# Editing a minibinder against a DUF2268 domain-containing protein

The target is a DUF2268 domain-containing protein from Bacillales.

Target sequence: MGVISTDEWLKKDFDRPVQMMEKLKGAFRNTLDGDVIYQHLMKHGMYSPTQRTKLTWEHLRDNDAWKKTQALFMAYKKLWGGPDVPIYIFPLMSSGMRKKTNEMKSGLAFEDKLFLFYDKDIDDKEMEAVLIHEYHHVCRLHHLEKEQKEFTLLDTMVMEGLAERTVERYLGAKYLARWTKLYQEDKLQEFWSKHIEGQHSIKRTEPLHDILLRGQKGYPHMLGYCCGFYLVGKSEKISVKKSFIIQSEEFL

Starting binder: MRISPEEFLRKVLDMFGNDGTSLLDLAVQAYRLYARRYGASPEEFAEAVARVLGERWAEAFREEVESQ

Structure prediction before any mutation:
């Protein structure tokens, strides 16, 4: 599997993304249509057709983004002993993209597939960073064998923290997502004690999970993401392969 | 043949899994797609949210849709 030839899809249907998304119905159990898929991918950064995003597509094509990503995927799959999954690459929406929890990652990971959204100016190391982050999610989701309804806030925080610490391990701090740099360590220790320590066991099925994760309703911005990065960083002594299987509670 | 709001919501929740999208955001997304396609009031869809996710989520859904 690996990188799917979505460059060929874009060549034909750049101006008709809903029609192009009909090719993805099989990846989603195909019980709903391409419009549902497209609207969801747009929430995660997928382009809408404009002159600006057409330039993004053309730059990615001319820079061999699909071929480069495939080479990176094959290397990391082998290095990590990870699953073979399809990878779908699309142009990122224009730089007017709304502030989101993963604004610097530009990707979406499932247990069995990956979506990557590249901006016009993405360089080879940025491609590698996004792939490391999202493929780490795939590998850990695959090994944890935990249904989404059973995920706790701690599970989500560790998942994100491990993925970004893995980027740091291979590429250094330069390629970390911007949210990792929002707070100093003493502030993160304070946030952990005040907001997270007593309630990290809440399930993903409770509204408070997402409120704490993203820092909504008066909580510090990106609170759970930043605390997870901090927590994992204090314990960064394990191999990447071990990070796919270690239980989240081991970081407490 | 018209899919029910409840069935549509279940399918949206199944399709997107653990991809970082909040369940509230998915419920609102499902409502907007459903209403555009088939017509529905927020109240009709909130009952589906209550059946699928529970009453606390239906209350959150009503607040979010009204604030937008």
């Amino acid at each position: 599997m690996g990188v799917i030839s979505t460059d060929e899809w874009l060549k034909k249907d750049f101006d008709r993304p809903v029609q192009m998304m009909e090719k993805l119905k099989g990846a989603f159990r195909n019980t709903l249509d391409g419009d549902v898929i497209y609207q969801h991918l747009m929430k995660h950064g997928m382009y809408s057709p404009t002159q600006r995003t057409k330039l993004t597509w053309e730059h990615l094509r001319d820079n061999d983004a699909w071929k480069k990503t495939q080479a990176l995927f094959m290397a990391y799959k082998k290095l990590w002993g990870g699953p073979d999954v399809p990878i779908y690459i699309f142009p990122l929406m224009s730089s007017g993209m709304r502030k989101k929890t993963n604004e610097m990652k530009s990707g979406l990971a499932f247990e069995d597939k990956l979506f990557l959204f590249y901006d016009k100016d993405i360089d080879d190391k940025e491609m590698e960073a996004v792939l490391i982050h999202e493929y780490h999610h795939v590998c850990r989701l695959h090994h944890l064998e935990k249904e989404q309804k059973e995920f706790t806030l701690l599970d989500t925080m560790v998942m994100e923290g491990l993925a970004e610490r893995t980027v740091e391990r291979y590429l250094g701090a330069k390629y970390l997502a911007r949210w990792t740099k929002l707070y100093q360590e003493d502030k993160l220790q304070e946030f952990w004690s005040k907001h997270i320590e007593g309630q990290h066991s809440i399930k993903r099925t409770e509204p408070l999970h997402d409120i704490l994760l993203r820092g909504q309703k008066g909580y510090p911005h990106m609170l759970g993401y930043c605390c997870g990065f901090y927590l994992v960083g204090k314990s960064e002594k394990i191999s990447v392969k071990k990070s796919f299987i270690i239980q989240s509670e081991e970081f407490l | 043949m018209r899919i029910s709001p409840e069935e549509f919501l279940r399918k949206v929740l199944d399709m997107f899994g653990n991809d970082g999208t909040s369940l509230l955001d998915l419920a609102v997304q499902a409502y907007r797609l459903y209403a555009r396609r088939y017509g529905a009031s927020p109240e009709e869809f909130a009952e589906a949210v209550a059946r699928v996710l529970g009453e606390r989520w239906a209350e959150a859904f009503r607040e979010e849709v009204e604030s937008q």

All structures and outcomes here are computed predictions, and none has been checked by experiment.

## K11E/D14E

Q: In the binder's first helix, K11 rests against target L32 and D14 grazes target R29. How does K11E/D14E affect the predicted thermodynamic favourability of binding?

A: It goes down, so the starting design remains the running best. E11 touches target T31 and L32 and hydrogen-bonds to T31, while E14 forms a salt bridge with R29. These added contacts do not explain the loss, and neither edit can be blamed alone.

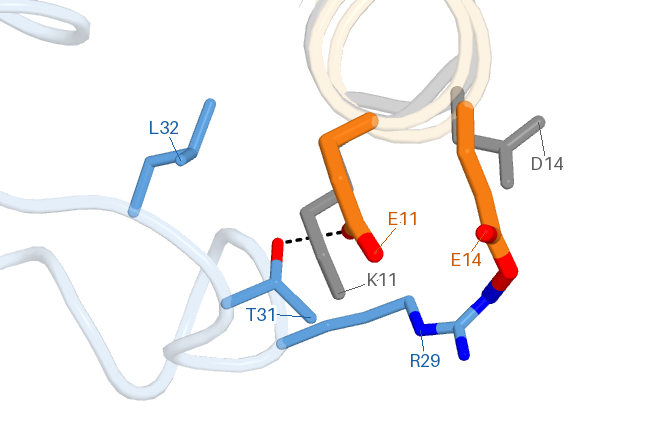
K11E/D14E near target R29, T31 and L32, with old side chains in gray, new ones in orange and target residues in blue. Only one of the repeated predictions is pictured each time, with dashes for its possible hydrogen bonds; the text goes by what most predictions agree on, which may be fewer bonds.

## D19A

Q: Binder loop residue D19 hydrogen-bonds to target H40 and lies against target L108 and F110. Is D19A predicted to cost us anything in binding?

A: Yes, predicted binding is lost, and the edit is dropped. A19 instead touches target F151 and makes a backbone hydrogen bond to Q148. Binder N18 switches partners, and binder M15 loses target V36 and I37. A methyl group may leave this loop free to shift, disturbing the neighbouring helix.

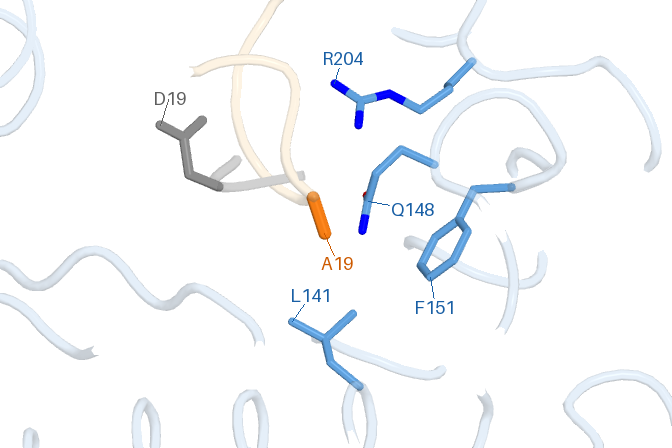
D19A with target L141, Q148, F151 and R204, the old binder overlaid on the new pose.

## F16N

Q: F16, in the binder's first helix, nestles against target F28, V36 and H40. What does F16N do to predicted binding?

A: It impairs it severely, and the mutant is discarded. The model cannot place this binder reliably, so there are no new contacts to read. A small polar amide is probably a poor substitute for an aromatic ring on this largely hydrophobic patch.

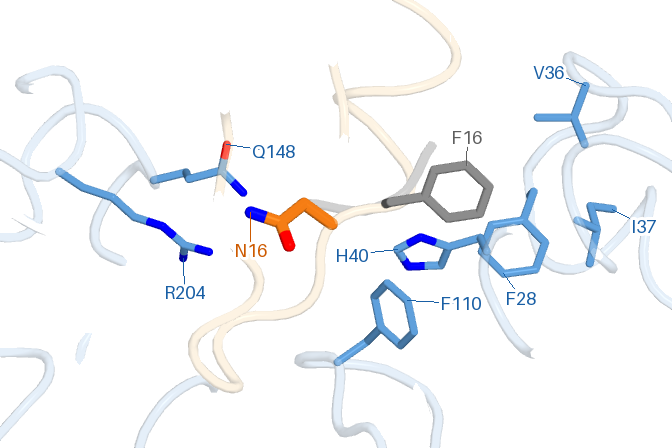
F16N with target F28, V36, I37, H40, F110, Q148 and R204.

## R37H

Q: R37, in the binder's second helix, forms salt bridges with target D33 and D35. How is the computed favourability of binding affected by R37H?

A: It is essentially unaffected, and the running best keeps R37. H37 replaces the salt bridges with a hydrogen bond to target D35. A polar partner for this acidic patch may be enough, even without a full positive charge.

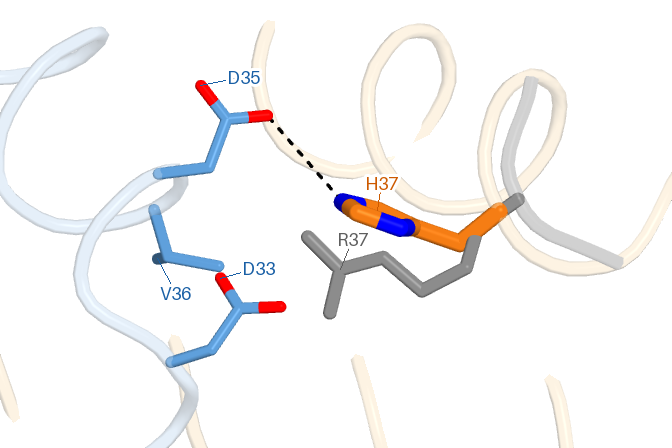
R37H beside target D33, D35 and V36.

## L23E

Q: L23, in the binder's second helix, only brushes target R204, T205 and D210. Does L23E carry a predicted cost in binding?

A: Yes, modelled binding weakens, so L23 stays. E23 sits against target T205, and binder D14 gains a hydrogen bond to target N30. The new carboxylate finds no salt bridge, and may pay for shedding water or for lying near target D210.

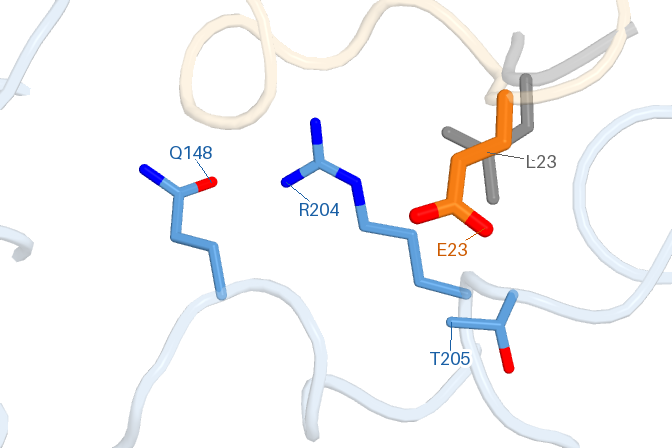
L23E among target Q148, R204 and T205.

## L26M

Q: L26, also in the binder's second helix, has only glancing contact with target H40. Can you explain what L26M does to predicted binding?

A: It impairs it, and the edit is not kept. M26 merely skims target R204, while binder F8 gains contact with target V36. The contacts offer no clear explanation, though branched leucine may support the binder's own fold better than flexible methionine.

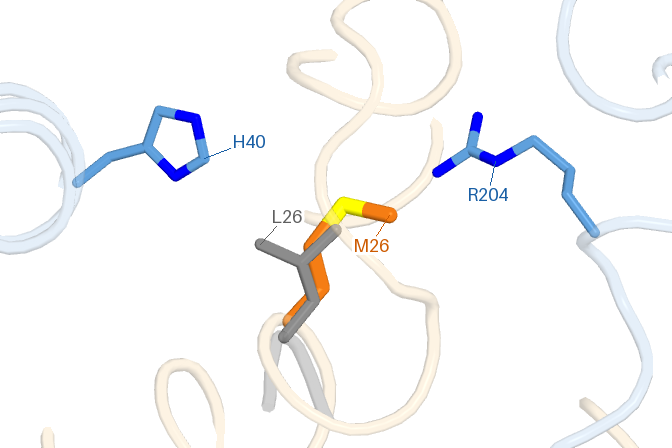
L26M with target H40 and R204.

## D19S

Q: The binder's loop still has D19, hydrogen-bonded to target H40 and touching L108 and F110. What happens to the predicted favourability of binding with D19S?

A: It goes up, and this mutant becomes the running best. S19 keeps contact with target F110, and its backbone hydrogen-bonds to R204. Elsewhere, binder R36 loses its salt bridge with target D35. Serine may suit the spot because it avoids placing a charge beside hydrophobic residues while keeping a polar group that alanine lacks.

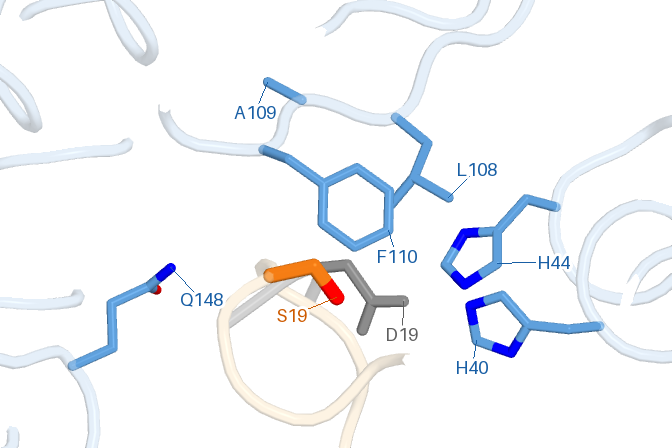
D19S with target H40, H44, L108, A109, F110 and Q148.

## R37M

Q: Binder R37 still pairs with target D33 and D35. Is R37M expected to cost any binding?

A: Yes, predicted binding drops, and the running best stands. M37 loses the salt bridges and makes only faint contact with target D33 and V36. Since histidine is tolerated here, the likely problem is that methionine offers the aspartates neither a charge nor a hydrogen-bond donor.

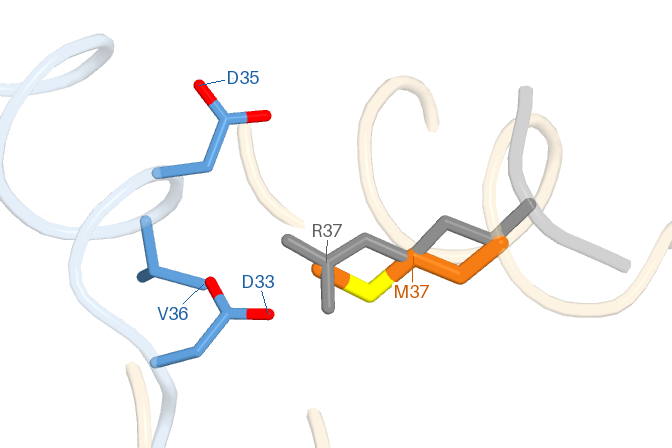
R37M near target D33, D35 and V36.

## K11R/E66A

Q: Binder K11 lies against target L32, while E66, in the binder's fourth helix, has no lasting contact with the target. What does K11R/E66A do to modelled binding?

A: It enhances it, and both edits enter the running best. R11 reaches target T31 as well as L32, A66 stays clear of the target, and the salt bridge from binder R36 to target D35 returns. Arginine may cover the target's loop more fully, and alanine may steady its helix or help by removing negative charge. Neither edit is tested alone, so the credit cannot be assigned.

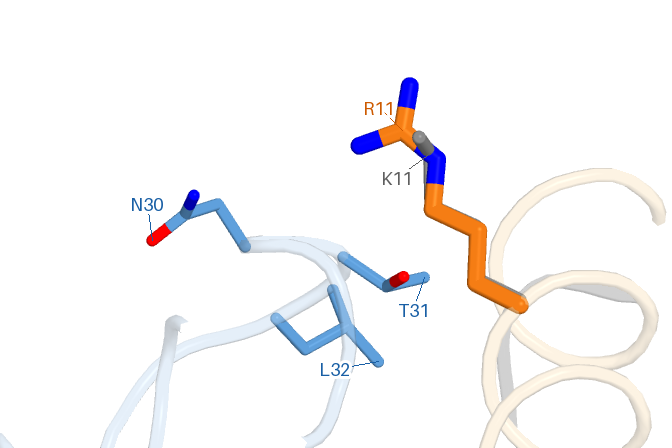
K11R beside target N30, T31 and L32.

## Q29H

Q: Q29, in the binder's second helix, hydrogen-bonds to target H40 and rests against H40 and K43. How does the predicted favourability of binding respond to Q29H?

A: It goes down sharply, so Q29 is retained. H29 touches target Q39, H40 and K43, but its hydrogen bond goes to the backbone of H40. Binder D14 also loses a salt bridge with target R29. A rigid ring probably cannot reproduce the hydrogen-bond geometry of glutamine's flexible amide.

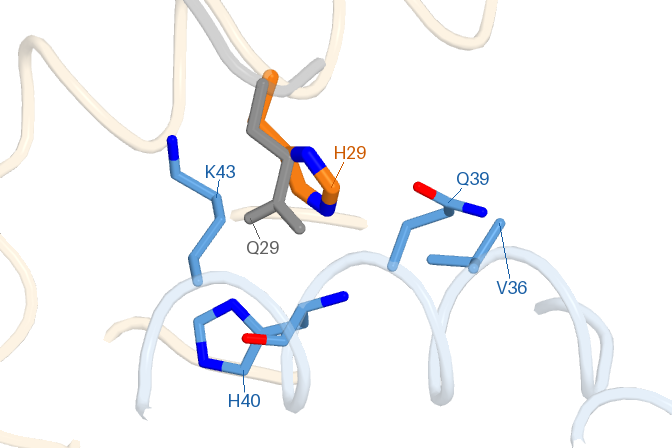
Q29H with target V36, Q39, H40 and K43.

## F16M

Q: The ring of binder F16 sits against target F28, V36 and H40. Does F16M cost us anything in predicted binding?

A: Yes, a great deal is predicted to be lost, and F16 stays. M16 touches target F28, L32, I37 and H40, but not V36. Despite some new contacts elsewhere, binder F8 loses target L32 and binder R11 loses T31 and L32. Together with F16N, this suggests that hydrophobicity is not enough, and that the ring's flat bulk seats the first helix.

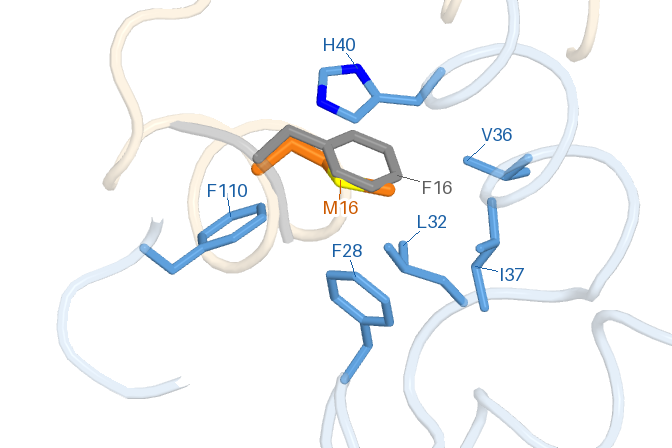
F16M among target F28, L32, V36, I37, H40 and F110.

## W57M

Q: W57, in the binder's fourth helix, covers target T205, E206 and P207 and hydrogen-bonds to the backbone of T205. What is the predicted effect of W57M on binding?

A: It enhances binding in the model, giving a new running best. M57 touches only target T205, and binder L23 now settles against T205 too. A slimmer side chain may let the binder approach this target loop more comfortably, outweighing the lost hydrogen bond.

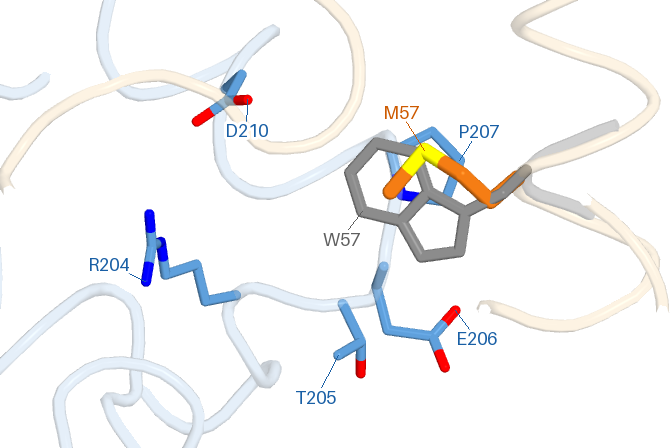
W57M with target R204, T205, E206, P207 and D210.

## R11Y

Q: R11, in the binder's first helix, lies along target T31 and L32. How is the modelled favourability of binding affected by R11Y?

A: It goes down, and R11 is kept. Y11 touches target N30 and L32 and hydrogen-bonds to the backbone of T31 and L32. However, binder M15 loses target L32 and I37, and binder Q29 loses a hydrogen bond to the backbone of target Q39. The stiff ring may win its local contacts by pulling the helix off the hydrophobic patch.

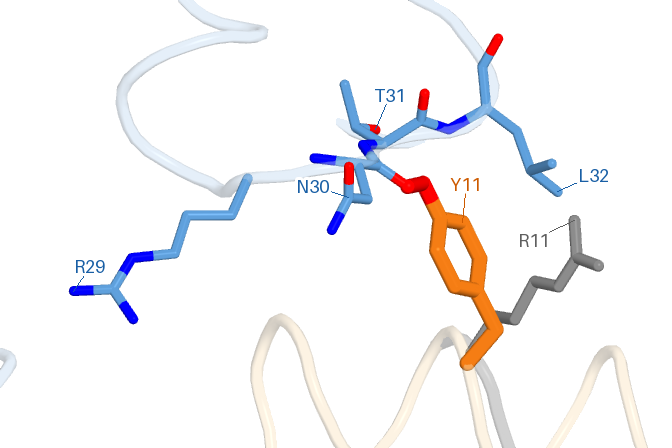
R11Y near target R29, N30, T31 and L32.

## R36E

Q: R36, in the binder's second helix, forms a salt bridge with target D35. Is there a predicted binding cost to R36E?

A: No real cost; predicted binding holds, though the edit is not carried forward. E36 has no persistent target contact. Binder R11 shifts from target T31 to N30, and binder D14 gains contacts with target R29 and N30. The lost salt bridge may be exposed to water and worth little, especially with binder R37 still serving the acidic patch.

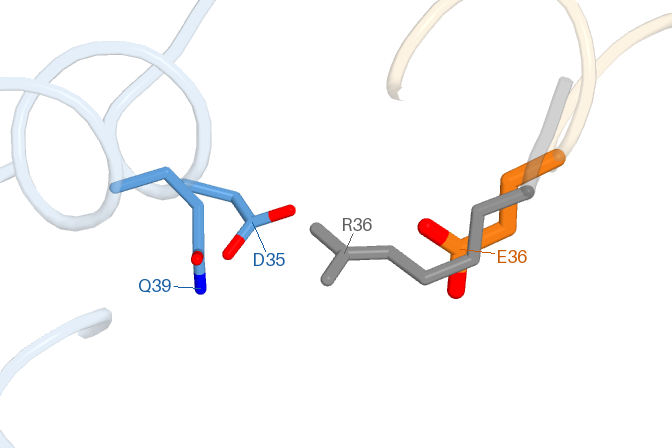
R36E with target D35 and Q39.

## S22P

Q: Binder loop residue S22, just before the second helix, hydrogen-bonds to target D210. Can you explain what S22P does to computed binding?

A: It leaves it about unchanged, and the running best keeps S22. P22 leans on target D210 and R214. Binder D25 loses its salt bridge with R214, and binder Q29 loses its hydrogen bond to the backbone of target Q39. Proline's close contact and rigidity may roughly offset the lost polar interactions.

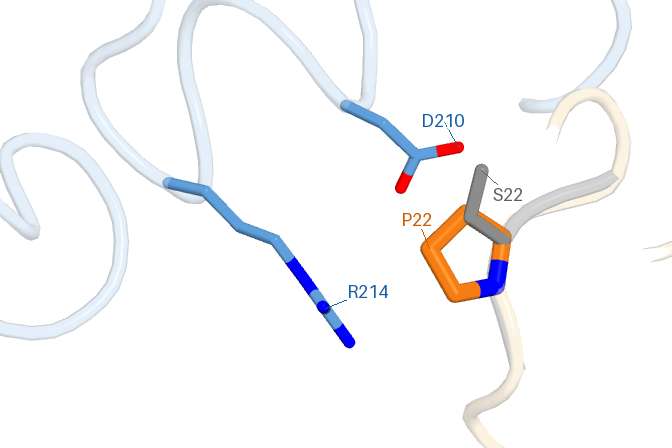
S22P beside target D210 and R214.

## The overall best design

The best design carries K11R/D19S/W57M/E66A. It is predicted to bind far better than the starting binder, and its interface is modelled with confidence.

Final binder: MRISPEEFLRRVLDMFGNSGTSLLDLAVQAYRLYARRYGASPEEFAEAVARVLGERMAEAFREEVASQ

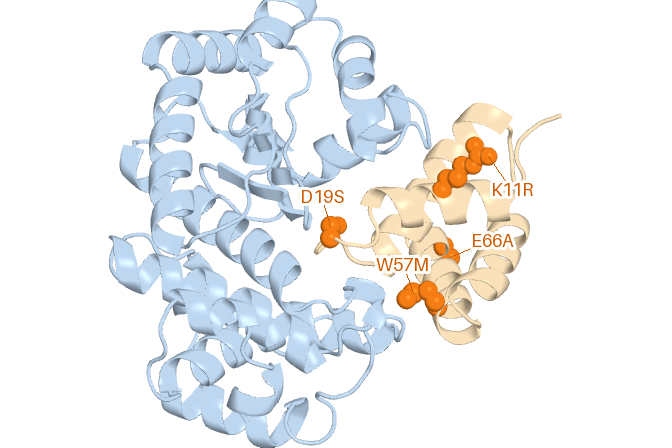
The final complex, with the target in pale blue, the binder in pale orange and side chains that differ from the start as orange spheres.

## What this target wants from a binder

The predictions favour a hydrophobic anchor, with binder F8, M15, F16 and L33 covering the target surface around F28, L32, V36 and I37. The phenylalanine at position 16 and the glutamine at 29, both meeting target H40, are the most sensitive residues tested. Arginine at 11 fares better than tyrosine, apparently by leaving the anchor undisturbed.

In the binder's loop, the predictions favour a small, neutral, polar residue at 19 beside target F110, where serine beats both aspartate and alanine. Binder G17, S19 and T21 hold target R204 through backbone hydrogen bonds. Near target T205, methionine is preferred to tryptophan at 57, and leucine to glutamate at 23. Position 37 appears to need a hydrogen-bond donor for the acidic patch at target D33 and D35, while 22 and 36 tolerate the edits tried.

The models argue against giving up the ring at 16, adding one at 11 or 29, or using methionine at 26 or 37. They also caution against judging an edit by its new contacts alone, since local gains can come with losses elsewhere in the interface.